Minibinder against NrdH-redoxin: a notebook of mutations

The target is NrdH-redoxin from Micrococcaceae.

Target sequence: MTINLYTPAEGCVQCNATIRTLDKLGVKYNKFTADPAEDVDGLLGEAIRERAAQGNLGQQFPFVQIFNEEHELTAEWCGNRPDMIATHVQAAL

Starting binder, 64 residues and the first template: NELEERLERIKAMRARDIKKLREKIEKAKDEEEKEQLKKELEAMSNLFRLIIEAIEAKMKEQQQ

Co-folded model of the target and the binder:
């Protein structure tokens, strides 16, 4: 199981809450930051927002994606969603 | 058009970032570090794949 997080460069209360929950579960995750040093002209962040809009996920960070061992997407959401973490991360342990 | 330009720029970003990460993997001397970098490369590849798919789906939708 692979967990990807996309966060803003500066403080994000929902991101911190999500990370705390994942840390309590003892799971590893890959954190990608939408900041000017890594995302020139905000290109990646804009594309992420478009994907979230296409899926009706909302626009709140973090953007979260869960992949199985075959690298297939099994869940994605925006914002701090303890219910989604319980369903798609904790239950899959 | 705008979506085509975004797609080309995203693909260029993918190529640059994947190349940079592969170079880090080649230079890594610690096996544990190398394995962590390979996991990061896989995660990055999954990210760009899904982002590119979303842009391509939007382009197909506009071709009606």

Every structure here is a computed model, and each change in binding is likewise a prediction, not a measurement.

1. The first mutation is I51Y, in the binder's second helix. For this binder, I51Y is predicted to hinder binding. In the template, Ile51 rests against Ala47 and Ile48 of the target, a small greasy patch. With Tyr51 the model no longer settles on a dependable placement, so no new contacts can be read. A plausible reason is size: the ring is bulkier than isoleucine and carries a polar hydroxyl. The template keeps Ile51.

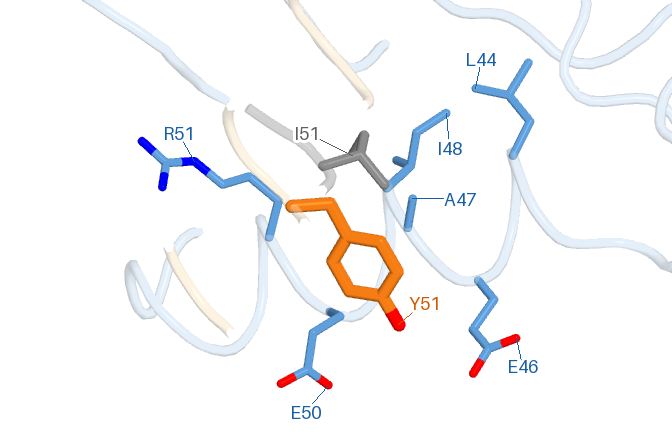
I51Y, with the old side chain in gray, the new one in orange and target residues including Ala47 and Ile48 in blue. Only one of the repeated predictions is pictured each time, with dashes for its possible hydrogen bonds; the discussion ignores those that don't recur across predictions.

2. Three mutations on the second helix go in together: A43S, R49K and I55A. There is reason to expect that the trio makes binding to the target weaker. In the template, the backbone of Ala43 hydrogen-bonds to the target's Asn4 while its methyl group touches Asn30 and Phe32. The side chain of Arg49 hydrogen-bonds to the backbone of His71, and Ile55 sits at the margin near Ala47. The new model gives no reliable pose. I55A trims a greasy side chain, which may cost something, but the trial cannot say which mutation matters. None is kept.

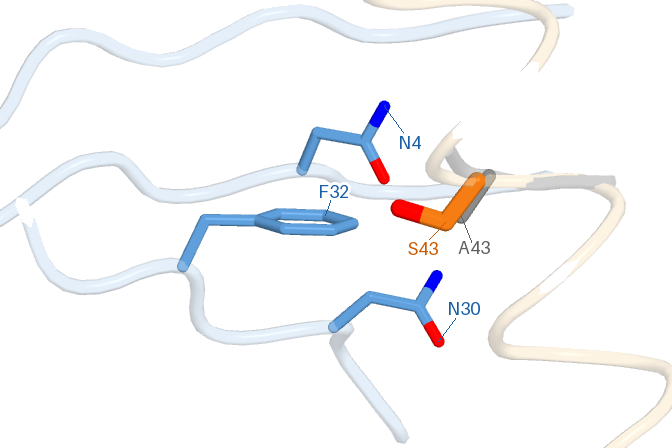
A43S laid onto the earlier design's pose, near the target's Asn4, Asn30 and Phe32.

3. The next set is R6L and I10E on the first helix, with A54S on the second. Upon these three mutations, the complex with the target is predicted to form less readily. In the template, Arg6 lies at the edge of the target's Glu46 and Glu50, Ile10 covers Leu43, and Ala54 touches Arg51 while its backbone hydrogen-bonds to Gln54. Afterwards the placement is too uncertain to interpret. I10E puts a charge where a greasy side chain met leucine, and R6L removes a positive charge near two acids. Either could hurt, though the trial does not separate them. The template is unchanged.

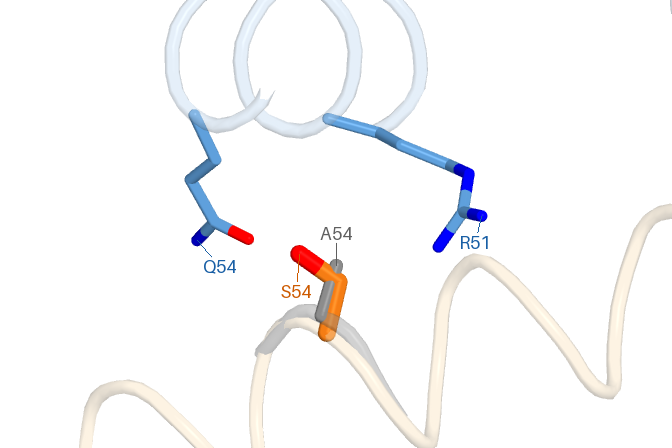
A54S laid onto the earlier design's pose, with the target's Arg51 and Gln54.

4. N46I is a single mutation in the middle of the second helix. For this binder, N46I is predicted to hinder binding. Asn46 packs against the target's Phe67 in the template, whereas Ile46 comes with no trustworthy pose. The result is not obvious, since a greasy side chain beside phenylalanine sounds favorable. The contacts do not explain it, and Asn46 stays.

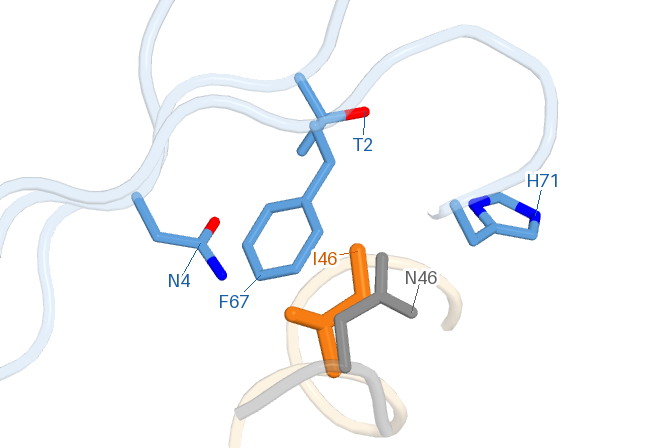
N46I, with the target's Thr2, Asn4, Phe67 and His71.

5. This trial combines R9I on the first helix with K39E and A43V on the second. There is reason to expect that the combination makes binding to the target weaker. Arg9 forms a salt bridge with the target's Asp41 and also covers Leu43. Lys39 is only marginally near Asn30, and Ala43 holds Asn4 through its backbone while touching Asn30 and Phe32. The altered binder has no well-defined placement. Losing the positive charge opposite Asp41 is one likely cost, but the three effects remain entangled. All three mutations are dropped.

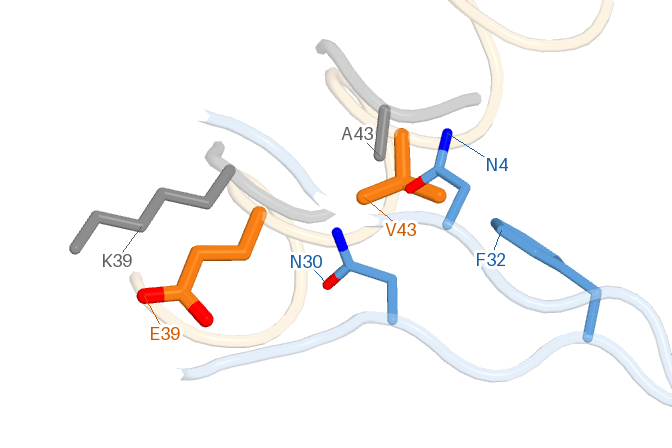
A43V and K39E, with the target's Asn4, Asn30 and Phe32.

6. M44L swaps one greasy side chain for another on the second helix. Upon M44L, the complex with the target is predicted to form as readily as before. Met44 packs on the target's Phe32, and Leu44 does the same. The two side chains are similar in size and polarity, which probably accounts for the even result. With nothing gained, the template retains Met44.

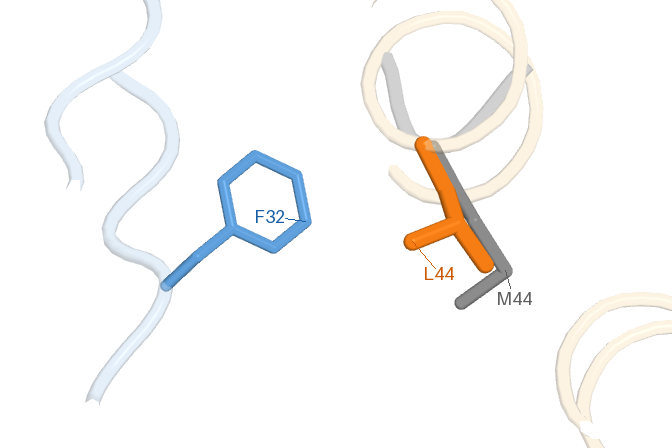
M44L beside the target's Phe32.

7. N46V returns to position 46 with a smaller side chain than isoleucine. For this binder, N46V is predicted to hinder binding. Asn46 starts from its contact with the target's Phe67, and with Val46 the model again finds no pose worth reading. Valine and isoleucine thus fare alike here, and the contacts offer no reason. Asn46 remains.

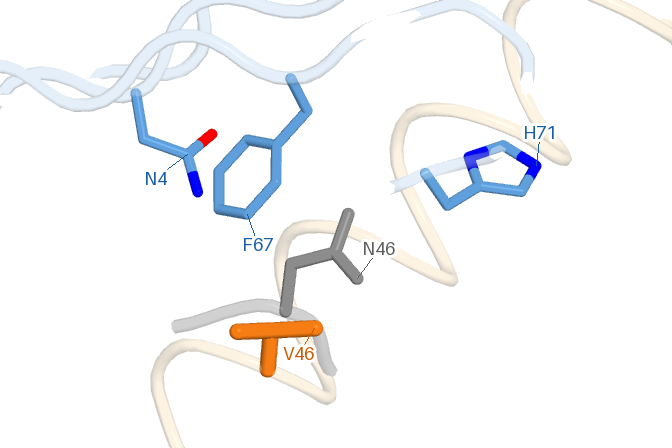
N46V, with the target's Asn4, Phe67 and His71.

8. The mutations are L21K on the first helix, with K39Y and A54Y on the second. There is reason to expect that this set makes binding to the target much stronger. Lys39 was marginal, but Tyr39 packs on Thr2, Lys28, Tyr29 and Asn30 of the target, and its side chain hydrogen-bonds to the backbone of Ile3, Lys28 and Tyr29. Ala54 gives up its contacts with Arg51 and Gln54; Tyr54 packs on Glu46, Ala47 and Glu50 and hydrogen-bonds to Glu46. Position 21 has no steady target contact before or after.

The whole pose shifts. Arg6 now pairs with Asp41 and Met13 moves from Leu43 to Val40, while Arg9 loses its packing on Leu43 and Met44 its packing on Phe32. The two tyrosines, each offering a ring and a hydroxyl, are the likeliest source of the gain, but their shares cannot be split. All three mutations enter the template.

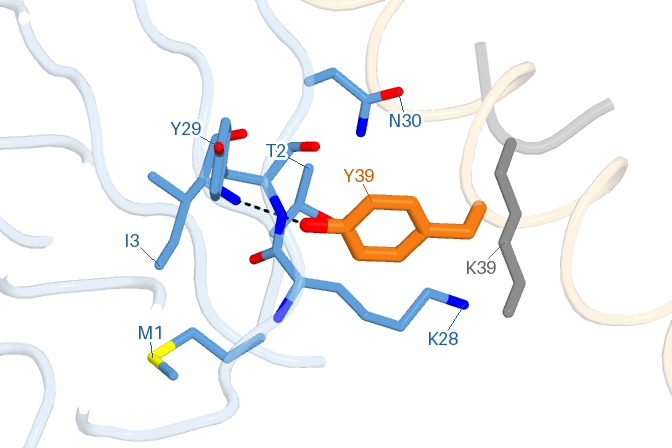
K39Y among the target's Met1, Thr2, Ile3, Lys28, Tyr29 and Asn30.

9. N46W tests a large aromatic side chain at position 46 in the shifted pose. Upon N46W, the complex with the target is predicted to form as readily as before. Asn46 packs on the target's Phe67; Trp46 keeps that contact and adds His71. Elsewhere, Ile10 loses Leu43, Glu42 loses a hydrogen bond to Thr2, and Leu47 loses Tyr6. The new aromatic contact may simply be offset by these losses. Asn46 stays in the template.

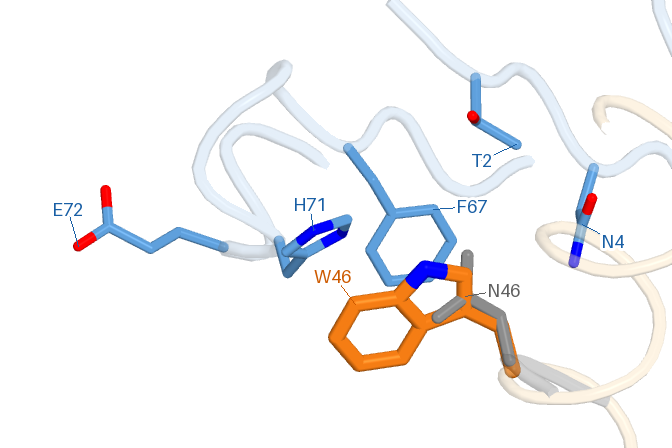
N46W, with the target's Thr2, Asn4, Phe67, His71 and Glu72.

10. A43G removes a single methyl group from the second helix. For this binder, A43G is predicted to help binding. Ala43 touches the target's Asn30 and Phe32 and hydrogen-bonds through its backbone to Asn4. Gly43 gives up the side-chain touches but keeps the backbone bond, and the backbone of neighboring Tyr39 gains a hydrogen bond to Asn30. Less bulk may allow a closer approach here. Being a lone mutation, A43G earns the credit itself, and it joins the template.

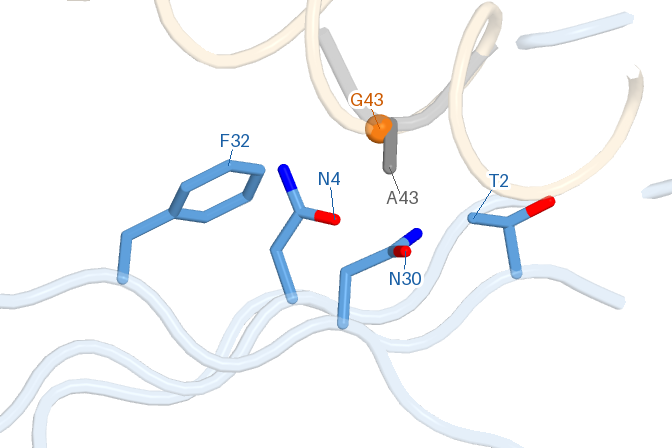
A43G, with the target's Thr2, Asn4, Asn30 and Phe32.

11. E32S replaces a charged side chain with a small polar one near the start of the second helix. There is reason to expect that E32S makes binding to the target neither stronger nor weaker. Neither Glu32 nor Ser32 has a steady contact with the target. A position this far from the interface has little direct means of affecting it. The template keeps Glu32.

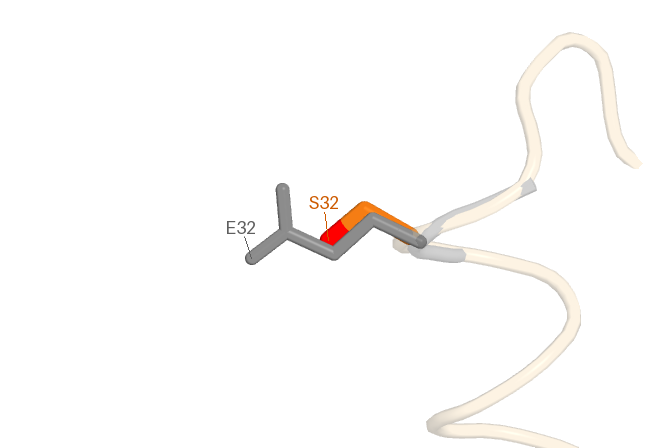
E32S, with no target residue close enough to be drawn.

12. Three mutations along the second helix are made together: N46A, I51M and I55L. Upon these mutations, the complex with the target is predicted to form more readily. Ala46 still packs on the target's Phe67, as Asn46 did. Met51 stays on Leu43 and Leu44 but leaves Val40, which Ile51 also touched, and Leu55 holds the same Leu43 as Ile55. Around them, Tyr54 gains Leu43 and Arg6 gains a salt bridge with Glu46, while Arg6 loses its backbone hydrogen bond to Asp41 and Glu42 its bond to Thr2. Removing a polar side chain beside Phe67 may help, but the gain belongs to the trio. All three are carried forward.

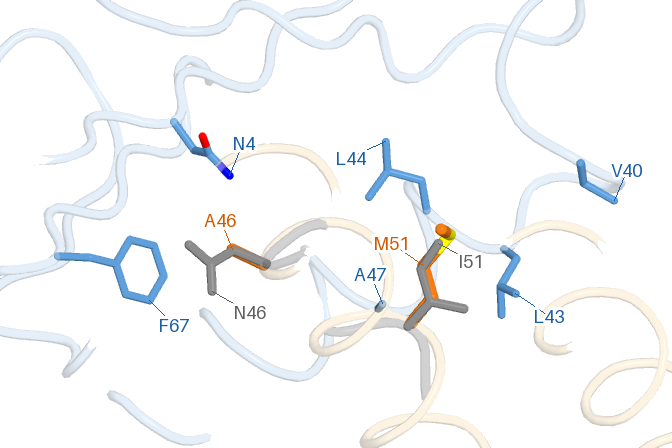
I51M and N46A, with target residues including Leu43, Leu44 and Phe67.

13. E35D, L50M and E53N all fall on the second helix. For this binder, the set is predicted to be binding-neutral. Position 35 stays marginally near the target's Lys28, with its negative charge intact. Leu50 packs on Tyr6 and Arg51; Met50 keeps both and adds Ile48 and Phe63. Asn53 loses a slight approach to Arg51, and Glu42 loses its packing on His71. The extra methionine contacts bring no net gain, perhaps because of losses nearby. The template does not change.

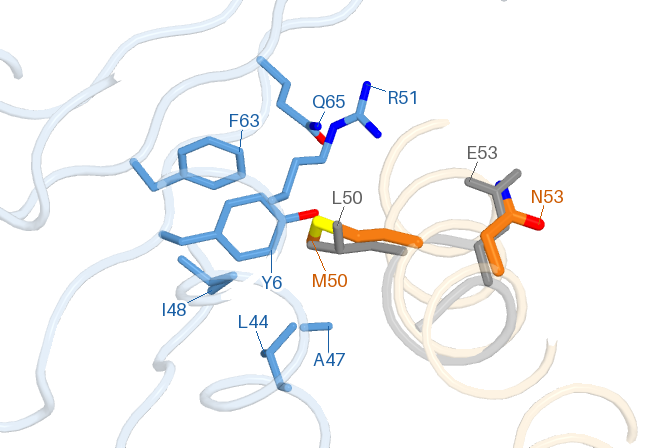
L50M and E53N, with target residues including Tyr6, Ile48, Arg51 and Phe63.

14. I10F enlarges a greasy side chain on the first helix. There is reason to expect that I10F makes binding to the target weaker. Both Ile10 and Phe10 pack on the target's Leu43, and Arg6 even gains a hydrogen bond to the backbone of Asp41. The listed contacts therefore do not explain the loss; the greater bulk of phenylalanine is only a possible cause. Ile10 stays.

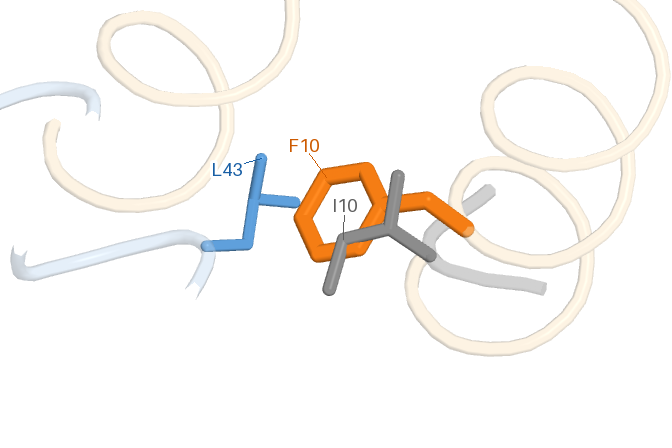
I10F against the target's Leu43.

15. Q36D, E42K and E53A change charge at three points on the second helix. Upon these mutations, the complex with the target is predicted to form as readily as before. Asp36 gains a salt bridge with the target's Lys28, where Gln36 was marginal. Glu42 hydrogen-bonds to His71 and packs on it; Lys42 instead pairs with Glu69. Ala53 loses the faint approach to Arg51. Arg49 gains a hydrogen bond to the backbone of His71, but the backbone of Tyr39 loses its bond to Asn30. Gains and losses appear to balance, and none of the three is adopted.

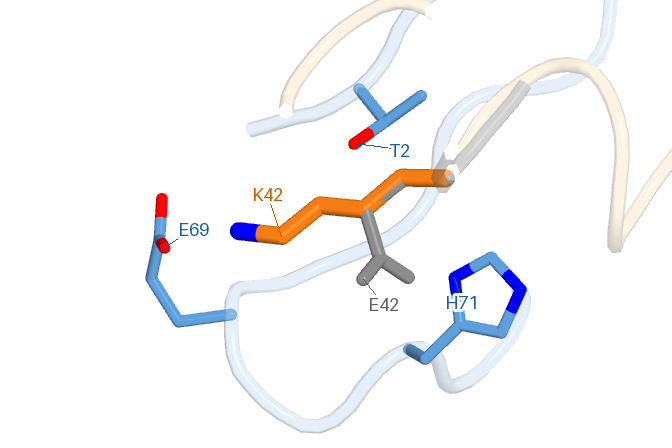
E42K, with the target's Thr2, Glu69 and His71.

16. Q36S, M51W and E53Y are tried together on the second helix. For this binder, the trio is predicted to hinder binding. Ser36 remains marginal to the target's Lys28, and Trp51 packs on Leu43 and Leu44 just as Met51 does. Tyr53 has no steady contact, where Glu53 came slightly near Arg51. These small differences do not account for the result. Tryptophan's bulk at position 51 is a possible cause, though not an isolated one. The template keeps Gln36, Met51 and Glu53.

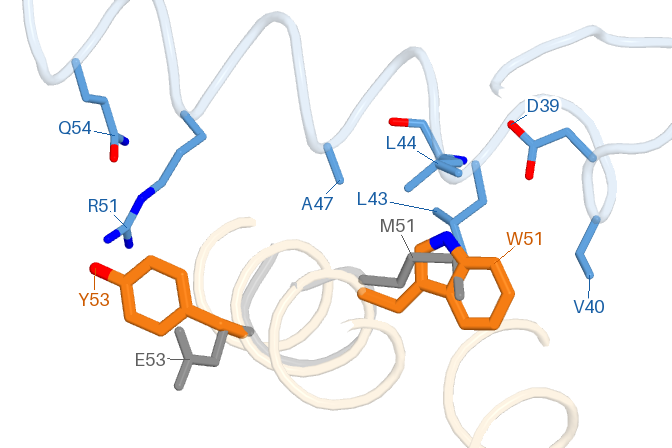
M51W and E53Y, with target residues including Leu43, Leu44, Ala47 and Arg51.

17. M44Q puts a polar side chain at position 44. There is reason to expect that M44Q makes binding to the target neither stronger nor weaker. Since the pose shifted, Met44 has been only marginally near the target's Phe32, and Gln44 is no closer. The backbone of Tyr39 loses its hydrogen bond to Asn30, apparently without much cost. So slight a contact probably makes polarity matter little here. Met44 is retained.

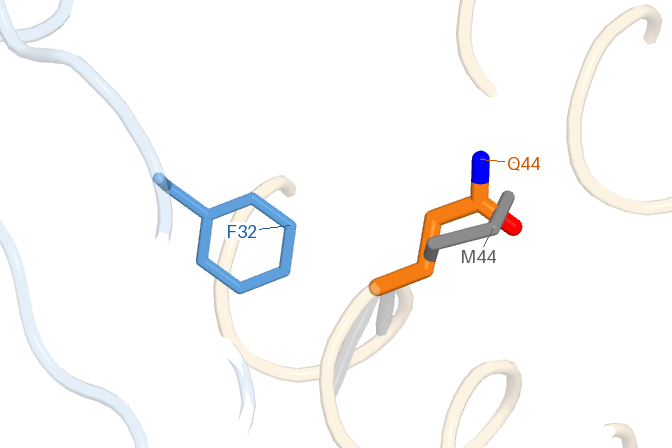
M44Q near the target's Phe32.

18. R6K on the first helix is joined by E35D and E42K on the second. Upon these mutations, the complex with the target is predicted to form as readily as before. Arg6 has salt bridges with the target's Asp41 and Glu46; Lys6 has no steady contact, despite the same charge. Asp35 stays marginal to Lys28. Lys42 pairs with Glu69 and still packs on His71, and Arg49 gains a hydrogen bond to the backbone of His71, while Tyr39 again loses its backbone bond to Asn30. The new contacts may make up for those lost. The template stands.

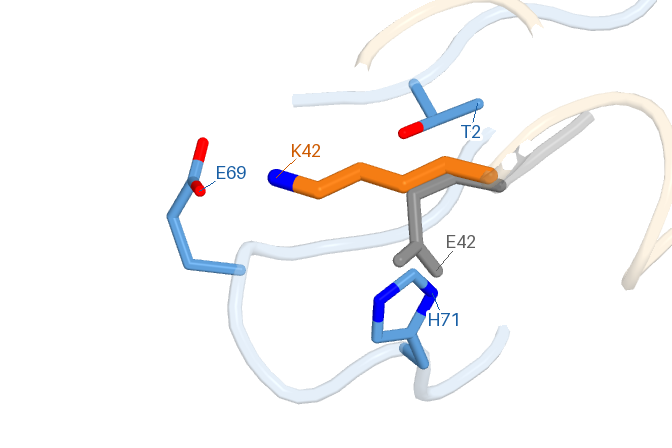
E42K, with the target's Thr2, Glu69 and His71.

The best design overall is the template formed in trial 12. It carries L21K, K39Y, A43G, N46A, I51M, A54Y and I55L, and its predicted binding is far stronger than the starting binder's.

Final binder sequence: NELEERLERIKAMRARDIKKKREKIEKAKDEEEKEQLKYELEGMSALFRLMIEYLEAKMKEQQQ

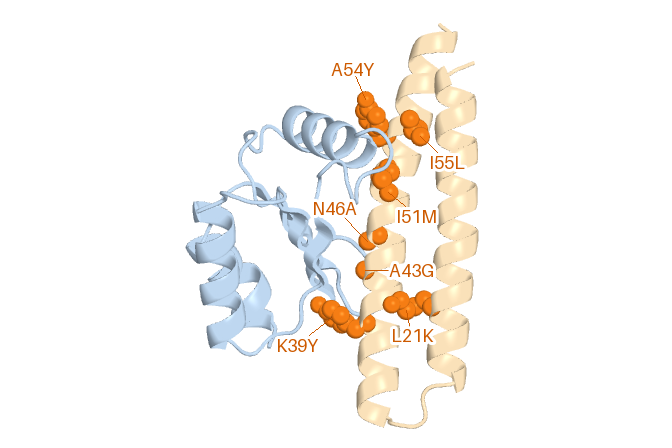
The whole final complex, with the target in pale blue, the binder in pale orange and the side chains that differ from the start as orange spheres.

What this target wants from a binder, as far as the predictions go, is a second helix that carries most of the interface. They favor tyrosine at positions 39 and 54, where a ring and a hydroxyl can serve together: Tyr39 beside Thr2, Ile3 and Lys28 to Asn30, and Tyr54 beside Leu43 and Glu46 to Glu50. That support is strong but shared, since the two arrived together.

Position 43 favors glycine, the clearest single result; serine and valine there appear only in losing groups. Position 46, facing Phe67, accepts alanine within a winning trio and tolerates tryptophan, whereas isoleucine and valine fare worse in the earlier pose.

Leu43 and Leu44 call for greasy side chains of moderate size. Methionine at 51 and leucine at 55 belong to a winning trio, while tyrosine at 51 is unfavorable and tryptophan there is suspect. Ile10 is better left alone than enlarged to phenylalanine, and a charge there is doubtful. Leu47, never varied, fills the space by Tyr6, Phe32 and Leu44; at position 50, leucine and methionine look equivalent.

Positive charge at positions 6 and 9 suits Asp41, though the salt bridges of Arg6 seem dispensable. Position 42 tolerates either charge, by His71 or Glu69, in the groups tried. Positions 32, 35 and 44 offer little to gain from the changes tested. The main things to avoid are excess bulk against Leu43 and the loss of greasy contacts there.